The starting design is a 73-residue minibinder that lays two helices against its target, a GNAT family acetyltransferase from the SAR86 cluster bacterium SAR86B. All structures and binding changes described here are computed, and none is measured in the lab.

Target sequence: MNYNIEIRNLSDFNDIALLKKLYDLNQANVPEVGSVKTLSDFIDLLVLSDDILLSYVDNQITGFVVCFYEKSNYSSLNYKYFLENYNNFLYIDRIAVSLSHRRLGIGSALYQKLIEQYKKTKSIICCEVNIEPINSISLNFHSGFNFYKVGEKDFISHKVRYLVRKDTH

Starting design: RRRERRRQRERKMERILILILKLFRLLRRSKDEETKEELRRIIRVLKKQLDEELERDRRDDDDDDERRRRRRR

In silico complex, binder last:
Amino acid sequence: MNYNIEIRNLSDFNDIALLKKLYDLNQANVPEVGSVKTLSDFIDLLVLSDDILLSYVDNQITGFVVCFYEKSNYSSLNYKYFLENYNNFLYIDRIAVSLSHRRLGIGSALYQKLIEQYKKTKSIICCEVNIEPINSISLNFHSGFNFYKVGEKDFISHKVRYLVRKDTH
Amino acid sequence: RRRERRRQRERKMERILILILKLFRLLRRSKDEETKEELRRIIRVLKKQLDEELERDRRDDDDDDERRRRRRR
Repeated sequence: MNYNIEIRNLSDFNDIALLKKLYDLNQANVPEVGSVKTLSDFIDLLVLSDDILLSYVDNQITGFVVCFYEKSNYSSLNYKYFLENYNNFLYIDRIAVSLSHRRLGIGSALYQKLIEQYKKTKSIICCEVNIEPINSISLNFHSGFNFYKVGEKDFISHKVRYLVRKDTH
Repeated sequence: RRRERRRQRERKMERILILILKLFRLLRRSKDEETKEELRRIIRVLKKQLDEELERDRRDDDDDDERRRRRRR
């Protein structure tokens, strides 16, 4: 099986057709990825973010990752955990991969690109993963990228684990 | 027909999106709080319109799929 995964940055928000596809990818990955109630709320999230990477296979959008820096005004309680504990970081808010393109290494390609891009400017990469209900696939994925537990938080309806990967260079 | 209607709706959504983005830029540059509040109000209206256009698009797709299924029975 021969395929190339191409990673591109999202640099402007004028392409409504692309934004609709990204929104559909997000909603298809619920509940593992946090639901966003409306397209306009999703666009707000993307506009607020500091970096967005897109994956393509055969010129088809197959996934994305949304990231925030420590200097953001992002209001997520999970983002604020890292803001309170670290001075310099890349926060991965969400990663969504097309269900029909799973097991092609798309998630790994996105993370490998983030690690390479930020290895000299961000001391850590960080995120959270659900542990109640447990998301074993995501926990194993992050462990394979040398993320380790730094905390947990128990919300009313779910529990998350906070994970950090340190730059080795 | 259907392709033309979808293309027209998508152009409308694109125009709304572009206007929202332009108004966000004006909001960030504005120093007057009264002007900022009015820009926020306009943006809220445009966001509602954008979301309504998407909902119409999704309803039309669902209705077309239902009609196709019924024709096969």

On the binder's first helix, Met13, Glu14 and Leu17 gather around the target's Ile16, Leu21 rests on the target's Phe13, and Glu10 forms a salt bridge with the target's Lys20. On the second helix, Leu50 and Leu54 meet the target's Leu39, while Lys47 and Asp51 lie against the target's Ser40. Farther along, Asp57 and Arg58 pair with the target's Lys20 and Asp24, respectively. Each trial makes a mutation in the working design, the best so far, and is judged against it.

## Trial 1: Arg58Asp

With Arg58Asp in place, predicted binding falls sharply. The binder's Arg58 forms a salt bridge with the target's Asp24, and aspartate puts a negative charge where that positive one was. Lost attraction and added repulsion could both contribute, but the variant has no reliable modelled position on the target, so its contacts cannot be read.

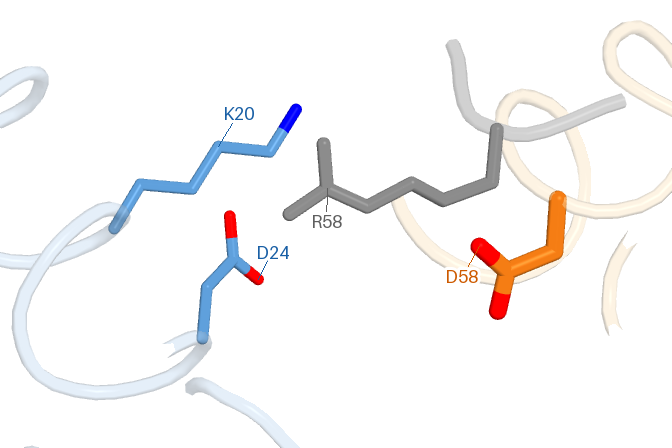
Arg58Asp beside the target's Lys20 and Asp24, with the old side chain in gray, the new one in orange and target residues in blue. Each close-up shows one of several predicted models, with close polar atoms joined by dashes; the text goes by what most predictions agree on, which may be fewer bonds.

## Trial 2: Lys47Met

The Lys47Met variant is predicted to leave this binder far less able to bind the target. The binder's Lys47 lies against the target's Ser40 and makes a salt bridge with its Asp44. Methionine is similarly long and flexible but uncharged, which suggests that the positive tip matters. No trustworthy arrangement of the complex emerges to confirm this.

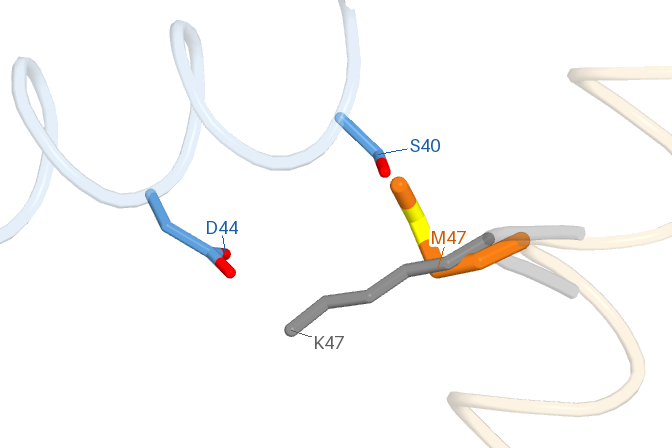
Lys47Met laid onto the working design's pose, with the target's Ser40 and Asp44.

## Trial 3: Met13Ile

The change is Met13Ile, and the binder's predicted hold on the target becomes much looser. The binder's Met13 packs against the target's Ile16. Isoleucine is also hydrophobic, but it is shorter and branches next to the backbone, so it may be unable to follow the same surface. Where this variant sits is uncertain.

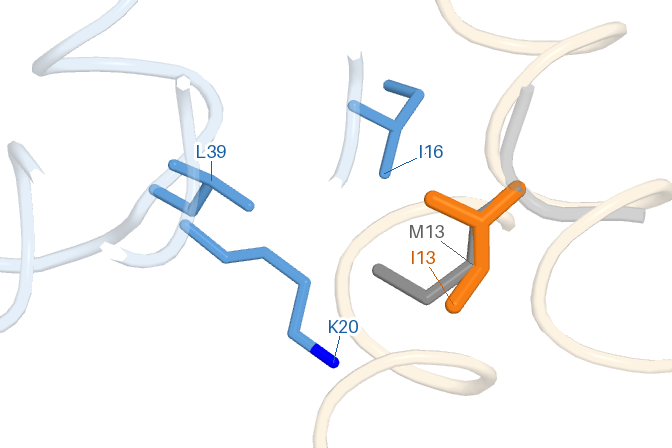
Met13Ile near the target's Ile16, Lys20 and Leu39.

## Trial 4: Arg58Ala

With Arg58Ala in place, computed binding drops steeply, and the binder again finds no dependable placement. Alanine removes the salt bridge to the target's Asp24 without introducing a negative charge. Repulsion alone therefore seems unlikely to explain the Arg58Asp result: at this stage, the design appears to need something the arginine itself supplies.

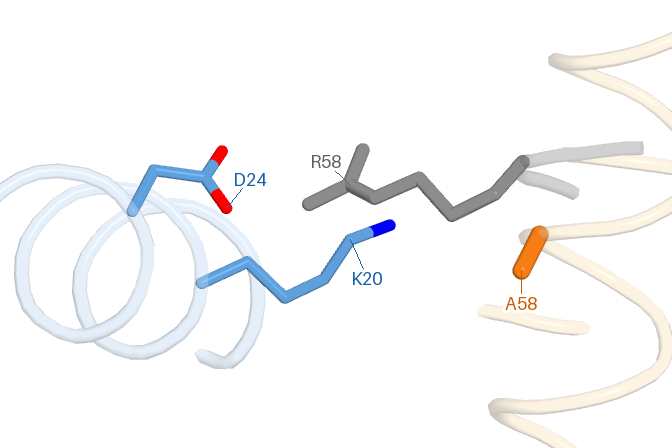
Arg58Ala with the target's Lys20 and Asp24.

## Trial 5: Leu50Met

The Leu50Met variant is expected to be much less able to bind the target. The binder's Leu50 makes a nonpolar contact with the target's Leu39. Methionine keeps that character but trades a compact, branched shape for a more mobile chain, which may fit less snugly. The modelled complex is too uncertain to show why so mild a swap costs so much.

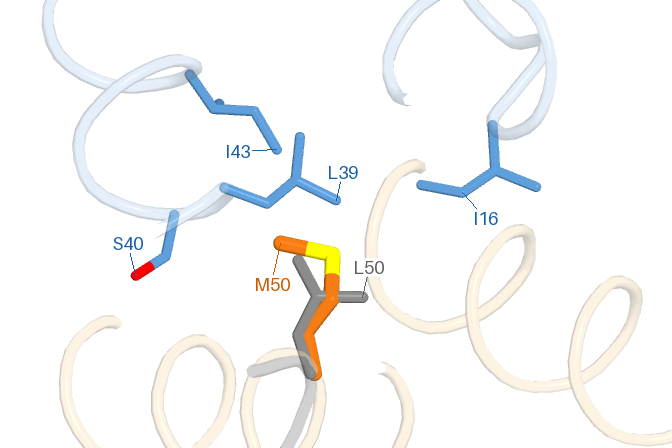
Leu50Met among the target's Ile16, Leu39, Ser40 and Ile43.

## Trial 6: Leu21Lys

The mutation is Leu21Lys, and its predicted effect is a far looser hold. The binder's Leu21 rests on the target's Phe13, an aromatic loop residue that suits a hydrophobic partner. Lysine probably covers the ring less well and brings a charge that is costly to shield from water. No credible binding position is found for it.

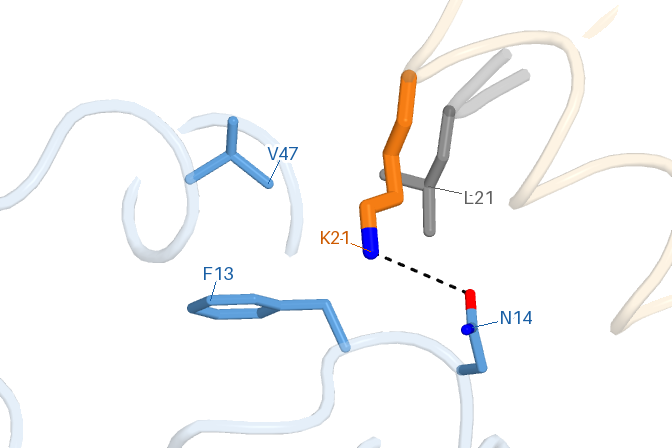
Leu21Lys near the target's Phe13, Asn14 and Val47.

## Trial 7: Asp51Tyr

With Asp51Tyr in place, modelled binding falls a long way. The binder's Asp51 sits against the target's Thr38 and Ser40 and hydrogen-bonds to both the backbone and side chain of Ser40. A small carboxylate is well suited to the start of a target helix like this one, where backbone NH groups lack partners. Tyrosine is probably too bulky to take over that role, although its own contacts remain unresolved.

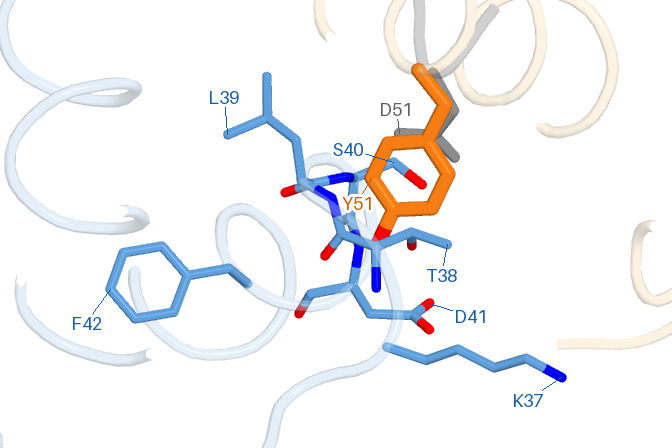
Asp51Tyr laid onto the working design's pose, with the target's Lys37, Thr38, Leu39, Ser40, Asp41 and Phe42.

## Trial 8: Met13Ala

The Met13Ala variant is predicted to leave the binder far less capable of binding. Alanine favors helices, so the likelier problem is that its lone methyl group cannot cover the target's Ile16 as methionine does. That remains an inference, since the variant does not settle convincingly on the target.

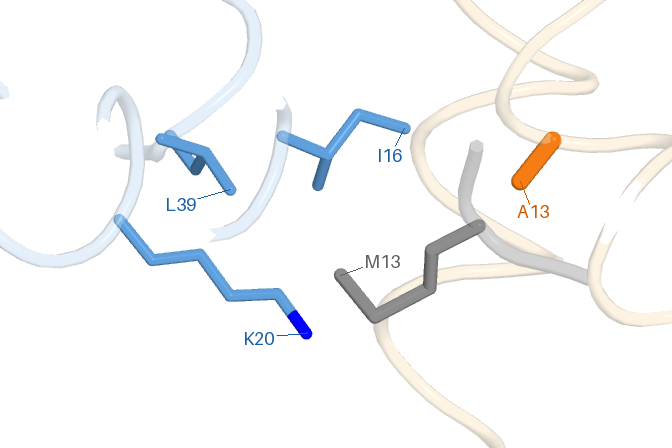
Met13Ala with the target's Ile16, Lys20 and Leu39.

## Trial 9: Met13Phe

The change is Met13Phe, and the computed hold is much looser, with no reliable docking position. Phenylalanine offers the target's Ile16 plenty of nonpolar surface, but as a rigid, flat ring. With small, branched and aromatic replacements all faring poorly, binder position 13 appears to depend on methionine's particular reach and flexibility.

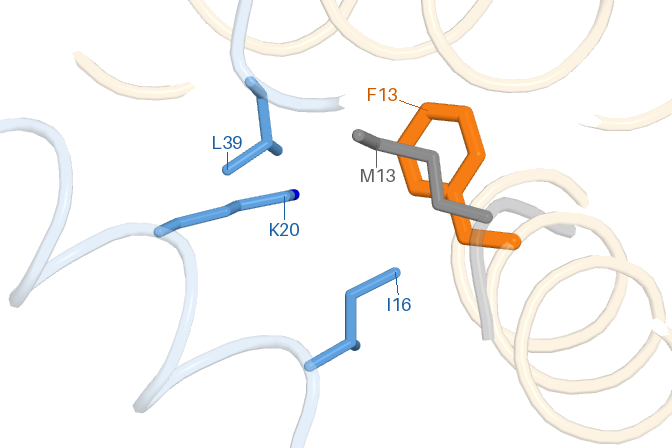
Met13Phe beside the target's Ile16, Lys20 and Leu39.

## Trial 10: Lys47Glu

With Lys47Glu in place, predicted binding falls. The glutamate still touches the target's Ser40 and now meets its Ile43, but the salt bridge with the target's Asp44 gives way to negative charges lying close together. The binder also adopts a different pose. Together with Lys47Met, this points to a preference for positive charge here, though the contacts do not explain why reversing the charge costs less than removing it.

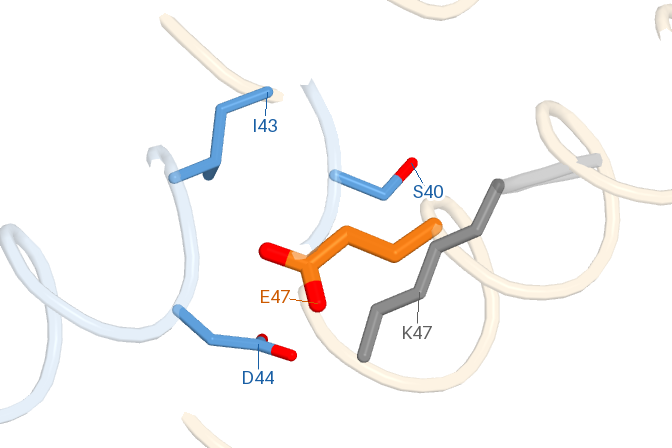
Lys47Glu with the target's Ser40, Ile43 and Asp44.

## Trial 11: Glu10Ser

The Glu10Ser variant is expected to leave the binder much less able to bind. The binder's Glu10 reaches across to form a salt bridge with the target's Lys20. Serine is short, uncharged and less favorable in a helix, so it plausibly gives up that contact while offering nothing in return. The variant's placement is too doubtful to check this.

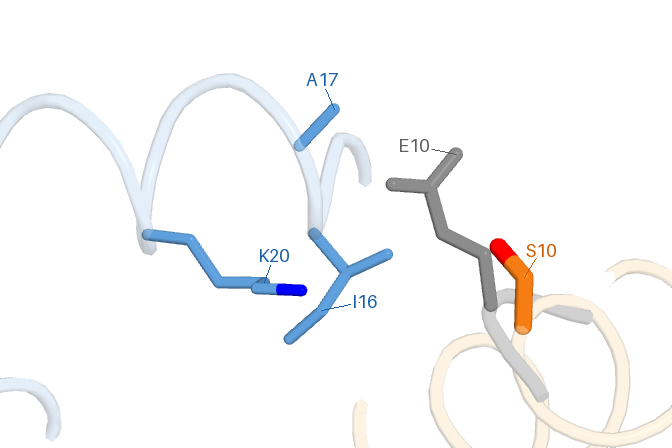
Glu10Ser near the target's Ile16, Ala17 and Lys20.

## Trial 12: Leu17Val

The mutation is Leu17Val, and the predicted hold is looser. The binder's Leu17 nestles among the target's Asn14, Ile16, Leu19 and Ile43, whereas the shorter valine only grazes the target's Phe13, Ile16 and Ile43. Elsewhere, the binder's Leu50 gains packing against the target's Ser40 while its Asp51 loses it. Valine seems to underfill this largely hydrophobic hollow.

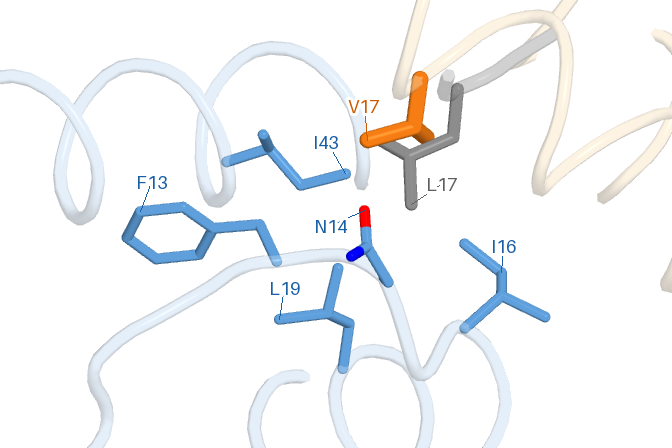
Leu17Val among the target's Phe13, Asn14, Ile16, Leu19 and Ile43.

## Trial 13: Glu10Met

With Glu10Met in place, predicted binding rises. The salt bridge to the target's Lys20 disappears, and the methionine instead lies against the target's Ile16 and Ala17. Exposed salt bridges compete with water and are often worth little, so covering nonpolar surface may be the better trade. Read alongside Glu10Ser, this suggests that the position needs a side chain long enough to engage the target, charged or not. Glu10Met is carried into the working design.

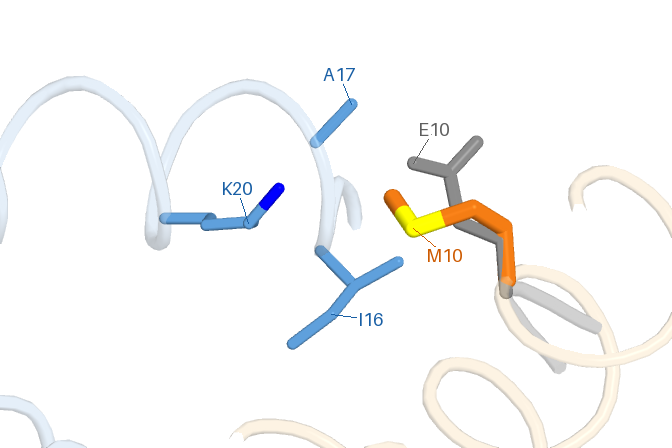
Glu10Met with the target's Ile16, Ala17 and Lys20.

## Trial 14: Leu17Glu

The Leu17Glu variant, built on the design that now carries Met10, is predicted to be far less able to bind the target. It has no well-defined position in the complex. Keeping the old one would push a carboxylate among the target's Ile16, Leu19 and Ile43, which cannot replace the water it would shed. Taken with Leu17Val, this implies that both size and hydrophobicity matter here.

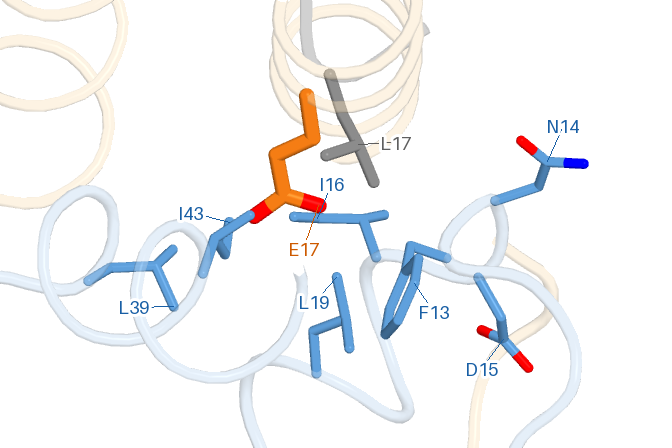
Leu17Glu laid onto the working design's pose, with the target's Phe13, Asn14, Asp15, Ile16, Leu19, Leu39 and Ile43.

## Trial 15: Glu14Gln

The change is Glu14Gln, and the binder's predicted hold becomes much tighter. The binder's Glu14 simply packs against the target's Ile16. Glutamine keeps that contact and adds hydrogen bonds to the backbone of the target's Asn14 and Ile16. Its amide can donate as well as accept hydrogen bonds, while a charged glutamate only accepts, which probably makes it the better match for this backbone.

The rest of the first helix also engages more fully: the binder's Ile18 and Leu21 now touch the target's Asn14, and the binder's Phe24 reaches the target's Val47. Glu14Gln joins Glu10Met in the working design.

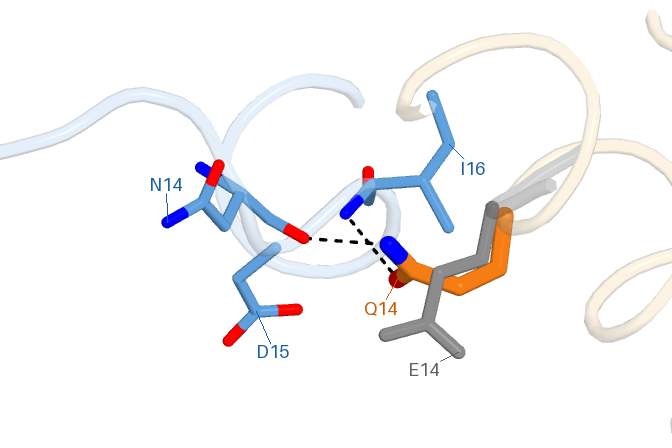
Glu14Gln beside the target's Asn14, Asp15 and Ile16.

## Trial 16: Lys36Gln

With Lys36Gln in place, predicted binding stays about level. Neither lysine nor glutamine at this position on the binder's second helix makes a lasting contact with the target, which fits the lack of a clear effect. The mutation is not carried forward.

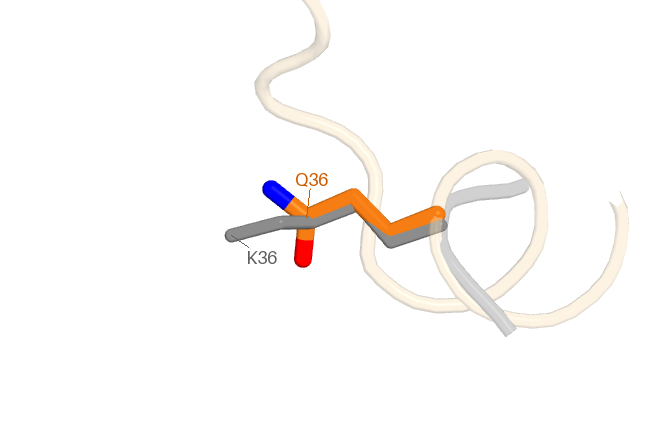
Lys36Gln, with no target residue near enough to be drawn.

## What the target wants

The best design overall carries Glu10Met and Glu14Gln. It is predicted to bind far better than the starting design, and its interface is modelled with confidence.

Final design: RRRERRRQRMRKMQRILILILKLFRLLRRSKDEETKEELRRIIRVLKKQLDEELERDRRDDDDDDERRRRRRR

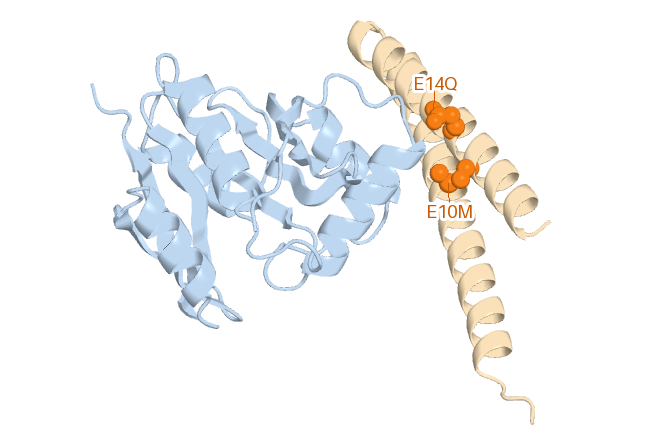
The whole final complex, with the target in pale blue, the binder in pale orange and the side chains that differ from the start as orange spheres.

The predictions favor close, well-shaped packing around the target's Ile16. On the binder's first helix, that means methionine at 13, leucine at 17 and methionine at 10, which in the final model also lies against the target's Lys20. Glutamine at 14 adds hydrogen bonds to the target's backbone, and leucine at 21 covers the target's Phe13. The binder's Ile18 and Phe24 extend this face, although neither is tested by mutation.

On the second helix, the predictions favor a positive side chain at 47 facing the target's Asp44, leucine at 50 against its Leu39, and aspartate at 51 bonding to its Ser40 and, in the final model, the backbone of its Leu39. The binder's Leu54, also untested, packs against the target's Lys20, Tyr23 and Leu39. Arginine at 58 is worth keeping because both replacements are predicted to harm the starting design, though neither its salt bridge nor that of Asp57 appears in the final interface.

The predictions argue against charges at binder positions 17 and 21, short side chains at 10, 13 and 17, bulky rings at 13 and 51, and removing or reversing the positive charge at 47. Even conservative hydrophobic swaps at 13 and 50 fare poorly, so this target appears to care about a side chain's shape as well as its chemistry.